Scientist: The target is hydrogenase maturation nickel metallochaperone HypA, from unclassified Acidobacteriota: MHELSLAAGILDIVRQHVQVSQAGRVRAVRVRVGEAAGVVPDSLDFCFDAIVIDTPFAAAFLEIDHVAGDVLQVVDVELDDAMEATA

The starting antibody Fv, numbered sequentially along each chain, is: VH: EVQLQQSGPGLVKPSQTLSLTCAISGDSVDSDNTAWNWIRQSPSRGLEWLGRTPILGRVINDYAVSVKSRITINPDTSKNQFSLQLNSVTPEDTAVYYCARYAQVSNPDGSANTLDVWGQGTMVTVSS VL: QAVVTQPASVSGSPGQSITISCTGTSSDVRLFKFISWYQQHPGKAPKLIIYEVSNRPSGISYRFSGSKSGNTASLTISGLQAEDEANYYCSSGKNSPSFGGGTKVTVL

Structure prediction before any mutation:
């Protein structure tokens, strides 16, 4: 369940950057995942998709950029239509 | 090879519950990074996704808004199958029902983020 | 959610190429990252032929290709053969797909 806790952490960061009234507009959540981070990207992706079910973020999905090092970072959040947010 | 085998009655009376079962071979209903889906197909609505059951420590249900008040999908790990129950059916629920596997794998050797294996379909007619 | 539309029918002669369009509404084109195409012969279940816009699963002929531009995804069937006569469906969306109305391909 390591990836489940990480996915929840990513969603918390998204909550901090997006007004609650705009949660339904969140689409791509871009994250960097390092090869040395001890994260299985497919499991992280699956966990994120599951935790957004029945939440205001139900249309959101991860875009995972694979990088070197021990990194797990939310880079930005793309919104439908108008507003870009950065982490 | 993953195969999905459907079973269940093909005729249901209005107001009753439609019940179907999908048996899985070559994979497990609780496999990592998979989710198990029901889809239906009718001339009037075409292909319509009904719901899925990802399992993540516990069963999670994700249902289409159009049927959410009437649908239940249950995995059964002991029998390696999953079911569909649709309550209070009307003739508008007449359709061919399919179960399907969703695979969430991003490696280059397999299907990803799609419904890659389908059951054979069960024609269900709702009529008095 | 994204709604996609397809032409009702497309026809071609053996050996030709045909293209089937799948067009989404302008309000949510971001879901076009997850376009799949399915082939369905009469009486059979849908069969996956393209996923994530342009990828072919193992065992699918190179004659099938997918692409997108803007809010339109396209399936191209080259070297059209009699067995390609079927209904073709696109879907949009990752976990809760919306299906197009389907396109009947007729091989003349």
């Amino acid at each position: 369940m390591h990836e489940l806790s990480l996915a929840a952490g990513i969603l918390d960061i998204v909550r901090q950057h997006v007004q609650v009234s705009q949660a339904g507009r969140v689409r791509a959540v871009r994250v960097r995942v390092g090869e040395a981070a001890g994260v299985v990207p497919d499991s992280l992706d699956f966990c994120f998709d599951a935790i957004v079910i029945d939440t205001p973020f139900a249309a959101a999905f991860l875009e995972i950029d694979h990088v070197a090092g021990d990194v797990l970072q939310v880079v930005d959040v793309e919104l439908d239509d108008a507003m870009e947010a950065t982490a | 090879e993953v195969q999905l085998q459907q079973s269940g009655p093909g005729l249901v009376k209005p107001s009753q519950t439609l019940s179907l079962t999908c048996a899985i071979s070559g994979d497990s209903v609780d496999s990592d990074n998979t989710a198990w889906n029901w889809i239906r197909q009718s001339p009037s609505r075409g292909l319509e996704w009904l719901g899925r059951t990802p399992i993540l420590g516990r069963v999670i249900n994700d249902y289409a808004v159009s049927v959410k008040s009437r649908i239940t999908i249950n995995p059964d790990t002991s029998k390696n199958q999953f079911s569909l129950q649709l309550n209070s059916v009307t003739p508008e629920d007449t359709a061919v029902y399919y179960c399907a596997r969703y695979a969430q794998v991003s490696n280059p050797d397999g299907s990803a983020n799609t419904l890659d294996v389908w059951g054979q379909g069960t024609m269900v007619t709702v009529s008095s | 959610q994204a709604v996609v539309t397809q032409p009702a029918s497309v026809s071609g002669s053996p050996g030709q190429s045909i293209t089937i369009s799948c067009t989404g509404t302008s309000s949510d084109v971001r879901l076009f990252k997850f376009i799949s195409w399915y082939q369905q012969h009469p009486g059979k279940a849908p069969k996956l032929i393209i996923y994530e816009v342009s990828n072919r699963p193992s065992g699918i002929s190179y004659r099938f290709s997918g692409s997108k531009s803007g809010n339109t995804a396209s399936l191209t069937i080259s070297g059209l053969q009699a067995e390609d006569e079927a209904n073709y469906y696109c879907s949009s969306g990752k976990n809760s797909p919306s299906f197009g109305g389907g396109t009947k391909v007729t091989v003349l």

Colleague: All structures and binding changes here are computed, not measured.

Scientist: The first step is H:N33P/L:K33R/L:N95S. What do those residues touch?

Colleague: On the target, H:Asn33 rests on Phe46, L:Lys33 contacts Phe61 and pairs with Glu63, and L:Asn95 hydrogen-bonds to Asp49. Predicted affinity is much lower. No reliable binding arrangement emerges, so the cause is unclear.

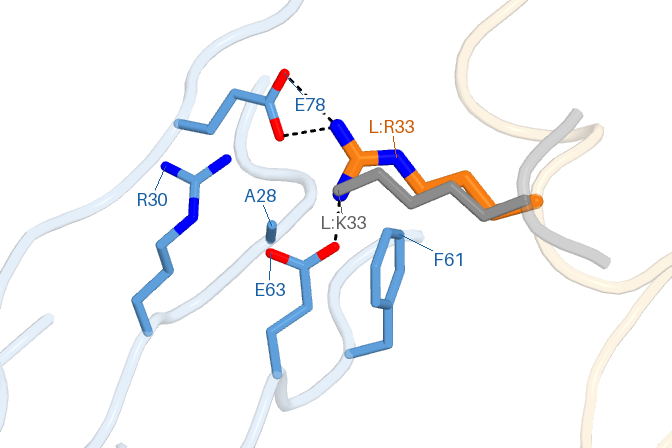
L:K33R near target Phe61, Glu63 and Glu78, with the old side chain gray, the new orange and target residues blue. The close-ups each come from a single predicted structure, whose polar contacts are dashed; a bond that most other predictions lack is treated as absent in the text.

Scientist: What about L:K94Q?

Colleague: L:Lys94, in CDR-L3, forms salt bridges with target Asp45 and Asp49. The variant comes out far behind in the prediction, with its placement uncertain. Neutral glutamine probably cannot replace a positive charge between these carboxylates.

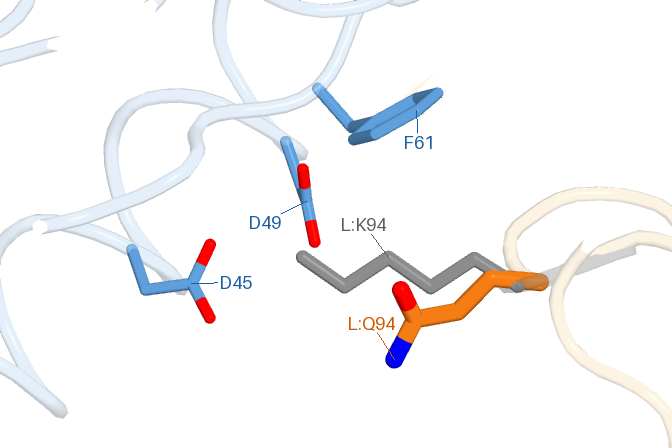
L:K94Q overlaid on the earlier pose, near target Asp45 and Asp49.

Scientist: And H:L56R?

Colleague: H:Leu56, in CDR-H2, lies against target Phe46, Cys47 and Ala50. Predicted affinity is far lower, and no convincing complex forms. This nonpolar patch likely accommodates a long, charged side chain poorly.

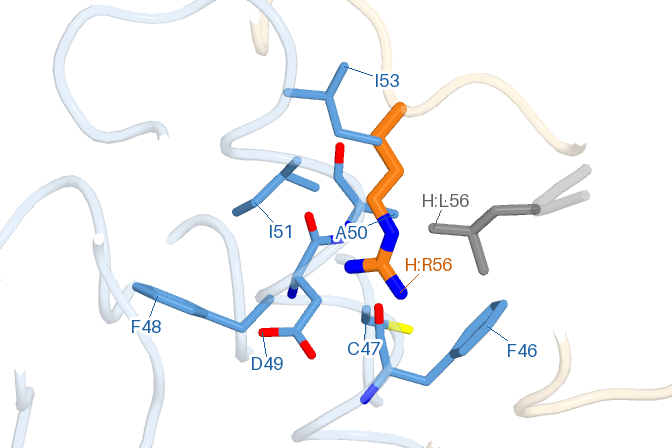
H:L56R overlaid on the earlier pose, near target Phe46, Cys47 and Ala50.

Scientist: How does H:T34V/H:Q104R/L:R30G fare?

Colleague: H:Thr34 grazes target Phe46, H:Gln104 hydrogen-bonds to target Asp45 and Asp49, and L:Arg30 pairs with target Glu78. The combination falls well behind in the prediction, without a dependable pose. Glycine's inability to keep that salt bridge may contribute.

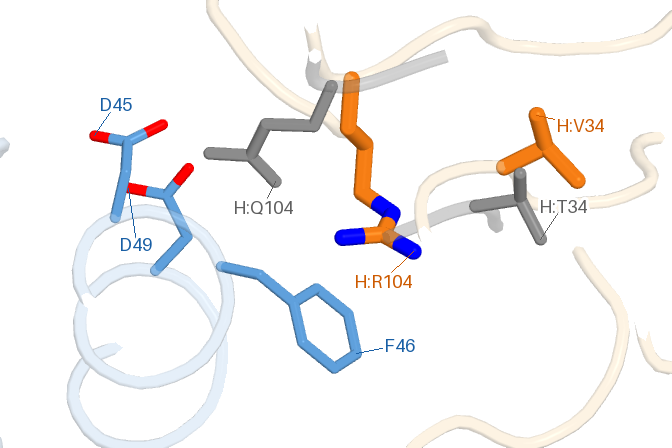
H:Q104R/H:T34V near target Asp45, Phe46 and Asp49.

Scientist: Next is H:N33V/H:V105I/L:K33R.

Colleague: H:Asn33 sits on target Phe46, H:Val105 brushes target Asp42, and L:Lys33 pairs with target Glu63. Predicted affinity is higher, making this the best design so far. On the target, H:Val33 touches Met1, Ser43 and Phe46, while L:Arg33 bridges Glu63 and Glu78, though it remains near the like-charged Arg30. H:Ile105 makes no lasting contact, and H:Gln104 shifts toward target Asp42. Broader packing and the added charge pairing could both help, but neither is tested alone.

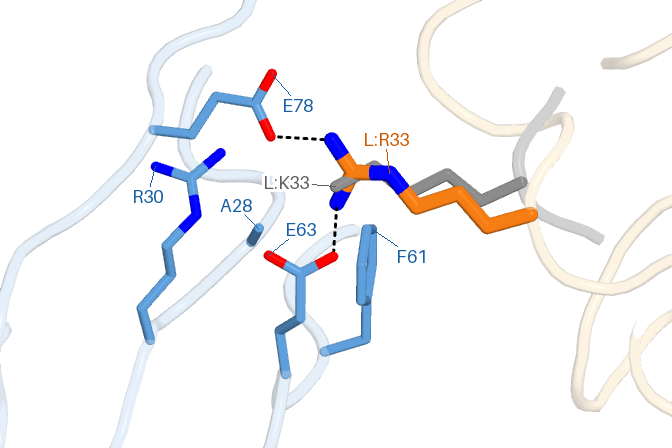
L:K33R near target Arg30, Glu63 and Glu78.

Scientist: From there, what does H:V33N/H:Q104L/L:R33K do?

Colleague: It undoes both position 33 mutations and replaces H:Gln104, now hydrogen-bonded to target Asp42. Predicted affinity is much lower, with no trustworthy pose. Leucine cannot supply that bond, although the reversions may matter too.

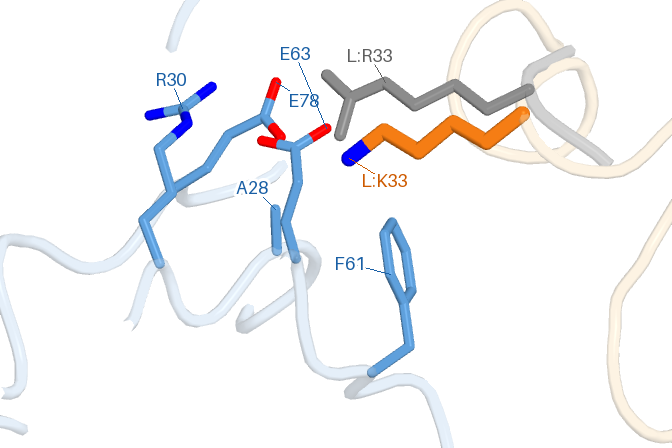
L:R33K overlaid on the earlier pose, near target Glu63 and Glu78.

Scientist: What about L:K94W?

Colleague: L:Lys94 still pairs with target Asp45 and Asp49. Tryptophan lands far behind in the prediction, and the complex is poorly defined. Neither a neutral amide nor a large ring substitutes, suggesting that the charge matters.

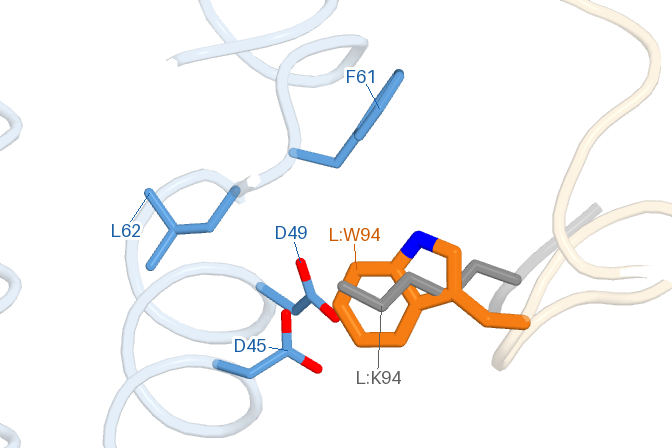
L:K94W overlaid on the earlier pose, near target Asp45 and Asp49.

Scientist: And H:Q104N/H:N113Y/L:R33H?

Colleague: H:Gln104 hydrogen-bonds to target Asp42, H:Asn113 to that residue's backbone, and L:Arg33 bridges target Glu63 and Glu78. Predicted affinity is far lower, and the new contacts are uncertain. Histidine, shorter and mostly neutral, may lose those bridges.

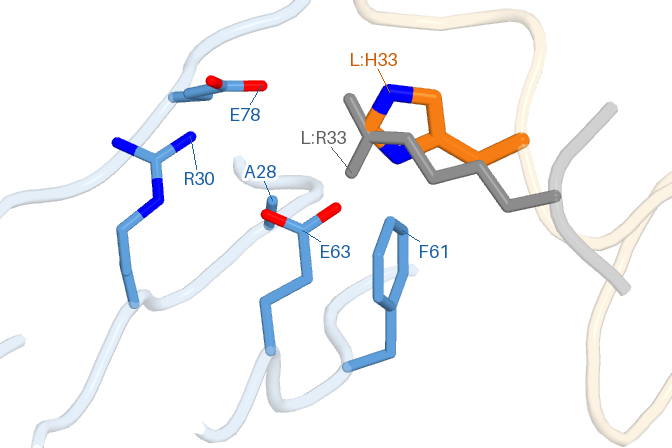
L:R33H near target Glu63 and Glu78.

Scientist: How about H:V33G/H:N113F/L:G93D?

Colleague: H:Val33 covers target Met1, Ser43 and Phe46, H:Asn113 bonds to the target's Asp42 backbone, and L:Gly93 has no stable contact. This comes out far behind in the prediction, with no settled placement. Glycine may sacrifice packing, and aspartate beside L:Lys94 could disturb its salt bridges.

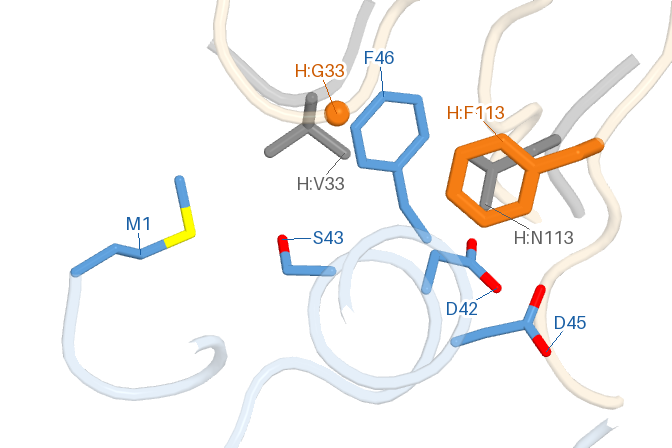
H:N113F/H:V33G overlaid on the earlier pose, near target Met1, Asp42 and Phe46.

Scientist: Then H:T34S/H:A112S/H:N113S?

Colleague: H:Thr34 and H:Ala112 lightly touch target Phe46 and Asp42, respectively, and H:Asn113 has its backbone bond. With the serines, predicted affinity is much lower. No credible pose is available to explain why.

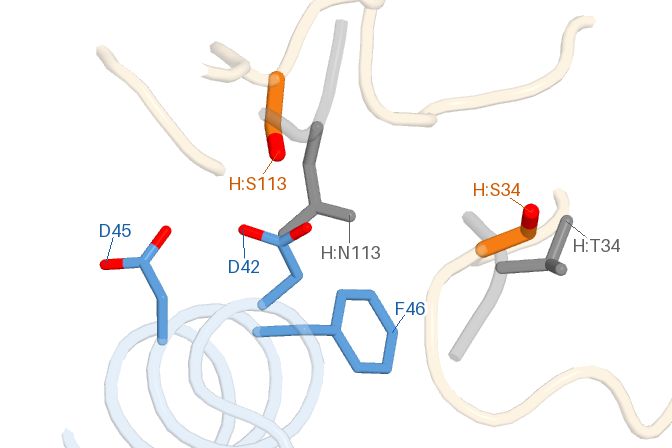
H:N113S/H:T34S near target Asp42, Asp45 and Phe46.

Scientist: What happens with H:P54G/L:R33H/L:K94Y?

Colleague: H:Pro54 contacts target Phe46, Ala50 and Ile53, while L:Arg33 and L:Lys94 pair with the target's glutamates and aspartates. The prediction puts this far behind, without a clear binding mode. Losing both positive charges is a plausible cause.

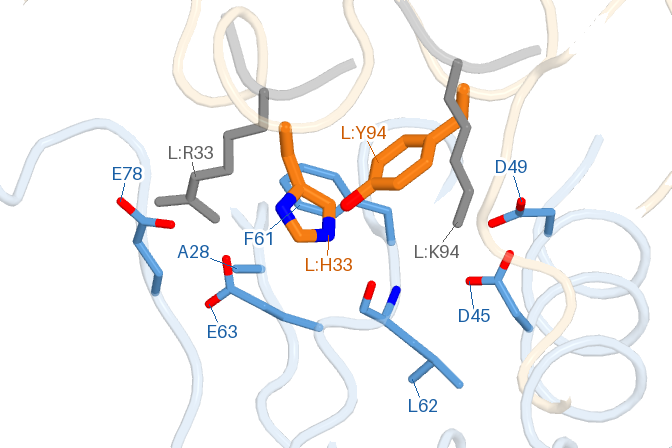
L:K94Y/L:R33H overlaid on the earlier pose, near target Asp45, Asp49, Glu63 and Glu78.

Scientist: And H:V33L/L:F34E/L:N95S?

Colleague: H:Val33 lies by target Phe46, L:Phe34 rests on target Phe61, and L:Asn95 hydrogen-bonds to target Asp49. Predicted affinity is far lower, and the arrangement is unresolved. Trading an aromatic contact for a negative charge near an acidic surface may hurt.

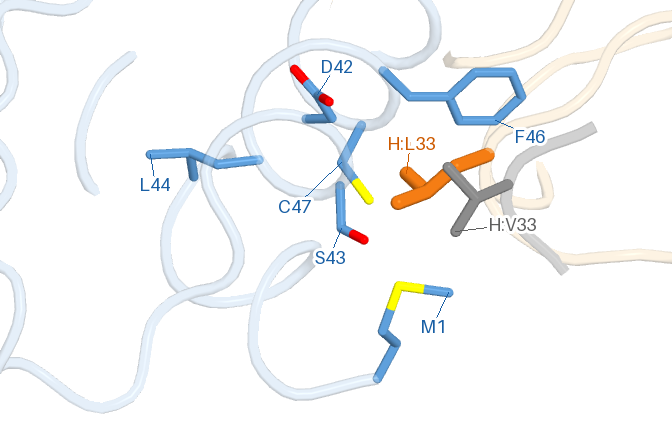
H:V33L overlaid on the earlier pose, near target Met1, Ser43 and Phe46.

Scientist: What about H:A112V/L:R30H/L:R33Q?

Colleague: H:Ala112 skims target Asp42, L:Arg30 leans on target Asp80, and L:Arg33 bridges target Glu63 and Glu78. The variant finishes well behind in the prediction, lacking a reliable pose. Removing both CDR-L1 arginines likely weakens attraction to this acidic region.

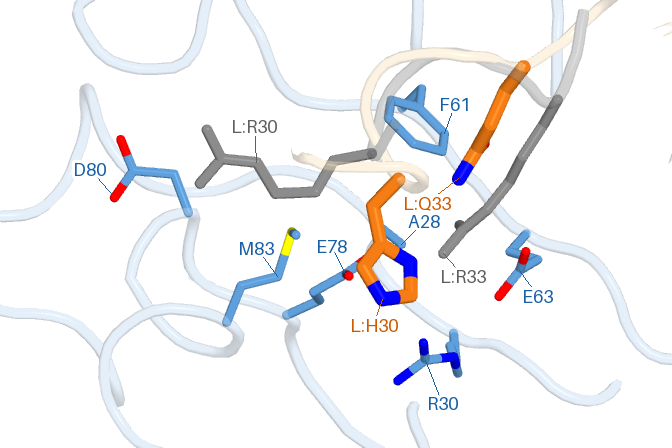
L:R30H/L:R33Q overlaid on the earlier pose, near target Glu63, Glu78 and Asp80.

Scientist: How does H:P54L do?

Colleague: H:Pro54, in CDR-H2, touches target Phe46, Ala50 and Ile53. Leucine comes out ahead in the prediction and is carried forward. It keeps only the Phe46 contact, while H:Leu56 leaves target Phe46 and Ala50 and reaches Leu4. These contacts don't explain the gain, though removing proline may let the loop settle differently.

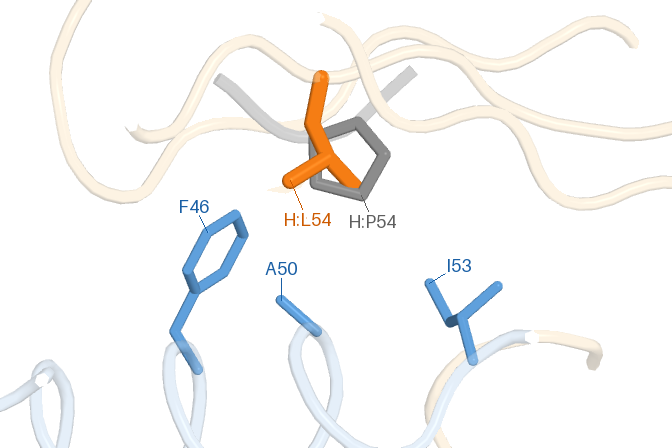
H:P54L near target Phe46, Ala50 and Ile53.

Scientist: Next, H:V33N/H:Q104N/H:N113F?

Colleague: H:Val33 contacts target Met1, Ser43 and Phe46. In CDR-H3, H:Gln104 hydrogen-bonds to target Asp42, and H:Asn113 to target Asp45 and the Asp42 backbone. Predicted affinity is higher, so this becomes the best design so far. H:Asn33 hydrogen-bonds to target Ser43 and still touches Phe46, H:Asn104 only grazes target Asp42, and H:Phe113 spreads across target Asp42, Asp45 and Phe46. Aromatic packing may outweigh the lost hydrogen bonds. Each mutation also appears in an earlier losing combination, however, so context seems to matter.

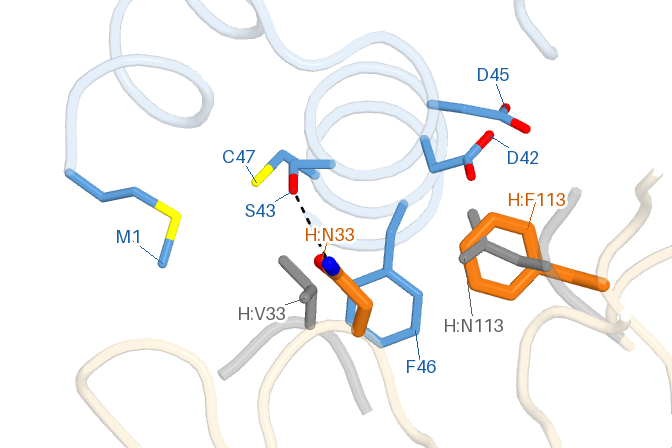
H:V33N/H:N113F near target Asp42, Ser43, Asp45 and Phe46.

Scientist: What does H:I60L/H:F113M/L:K94Y do?

Colleague: H:Ile60 meets target Ile53, H:Phe113 has the contacts just described, and L:Lys94 retains its salt bridges. Predicted affinity is much lower, with no convincing pose. Losing the lysine could suffice, judging by its single mutations.

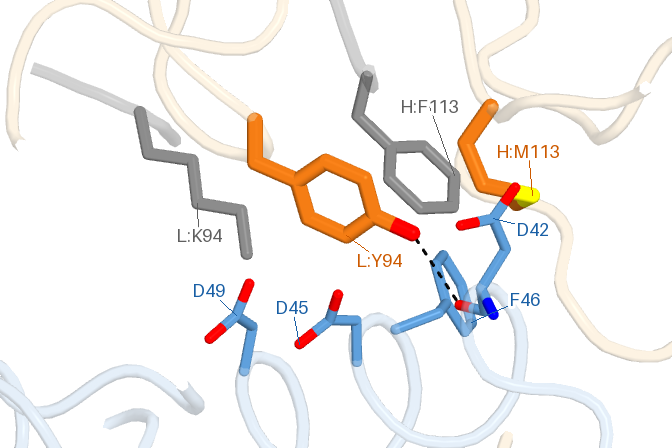
L:K94Y/H:F113M near target Asp42, Asp45, Phe46 and Asp49.

Scientist: And H:N33H/H:F113S/L:R33L?

Colleague: H:Asn33 bonds to target Ser43, H:Phe113 covers target Asp42, Asp45 and Phe46, and L:Arg33 now touches target Phe61 and pairs with Glu78. This comes out far behind in the prediction. H:His33 preserves the asparagine's contacts, but H:Ser113 loses steady contact and L:Leu33 makes no salt bridge. H:Ala35 and H:Tyr102 also leave target Phe46. Lost packing and charge pairing probably share the blame.

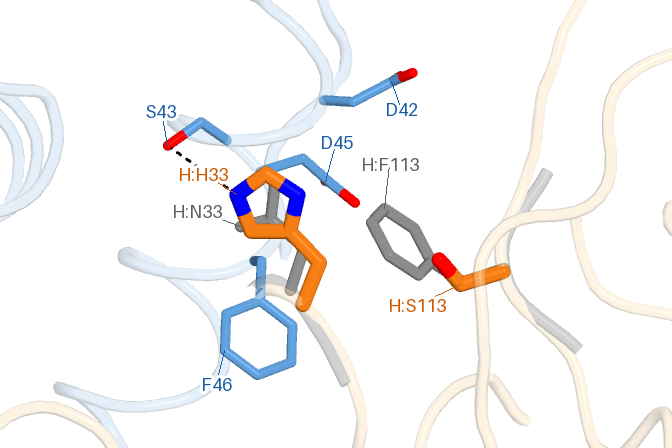
H:N33H/H:F113S near target Asp42, Ser43, Asp45 and Phe46.

Scientist: Which design is best overall?

Colleague: The one carrying H:P54L/H:Q104N/H:V105I/H:N113F/L:K33R, with H:Asn33 restored. Its predicted affinity is far higher than the start's, and its modelled interface is well defined: VH: EVQLQQSGPGLVKPSQTLSLTCAISGDSVDSDNTAWNWIRQSPSRGLEWLGRTLILGRVINDYAVSVKSRITINPDTSKNQFSLQLNSVTPEDTAVYYCARYANISNPDGSAFTLDVWGQGTMVTVSS VL: QAVVTQPASVSGSPGQSITISCTGTSSDVRLFRFISWYQQHPGKAPKLIIYEVSNRPSGISYRFSGSKSGNTASLTISGLQAEDEANYYCSSGKNSPSFGGGTKVTVL

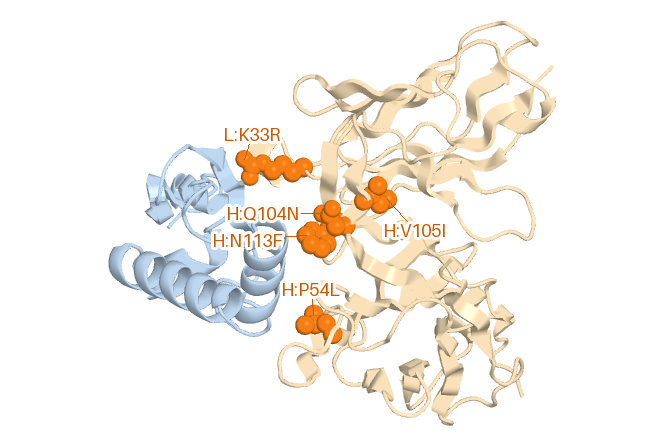
The final complex, with the target pale blue, the binder pale orange and side chains differing from the start as orange spheres.

Scientist: So what does this target want from a binder?

Colleague: The predictions favor nonpolar packing flanked by positive charges. Target Phe46, in a helix, is surrounded by H:Asn33, H:Ala35, H:Leu54, H:Tyr102 and H:Phe113. H:Leu56 covers target Met1, Leu4 and Cys47, H:Ile60 meets target Ile53, and L:Phe34 meets target Phe61.

For charge pairing, they favor L:Lys94 at target Asp45 and Asp49, L:Arg33 at target Glu78, and L:Arg30 at target Asp81, with H:Lys68 facing target Asp54. Polar H:Asn33 and L:Asn95 add hydrogen bonds to target Ser43 and Asp49.

The clearest things to avoid are neutralizing L:Lys94 and putting arginine in place of H:Leu56. Stripping the CDR-L1 arginines or shrinking H:Phe113 also looks unfavorable, though that evidence comes only from combined mutations.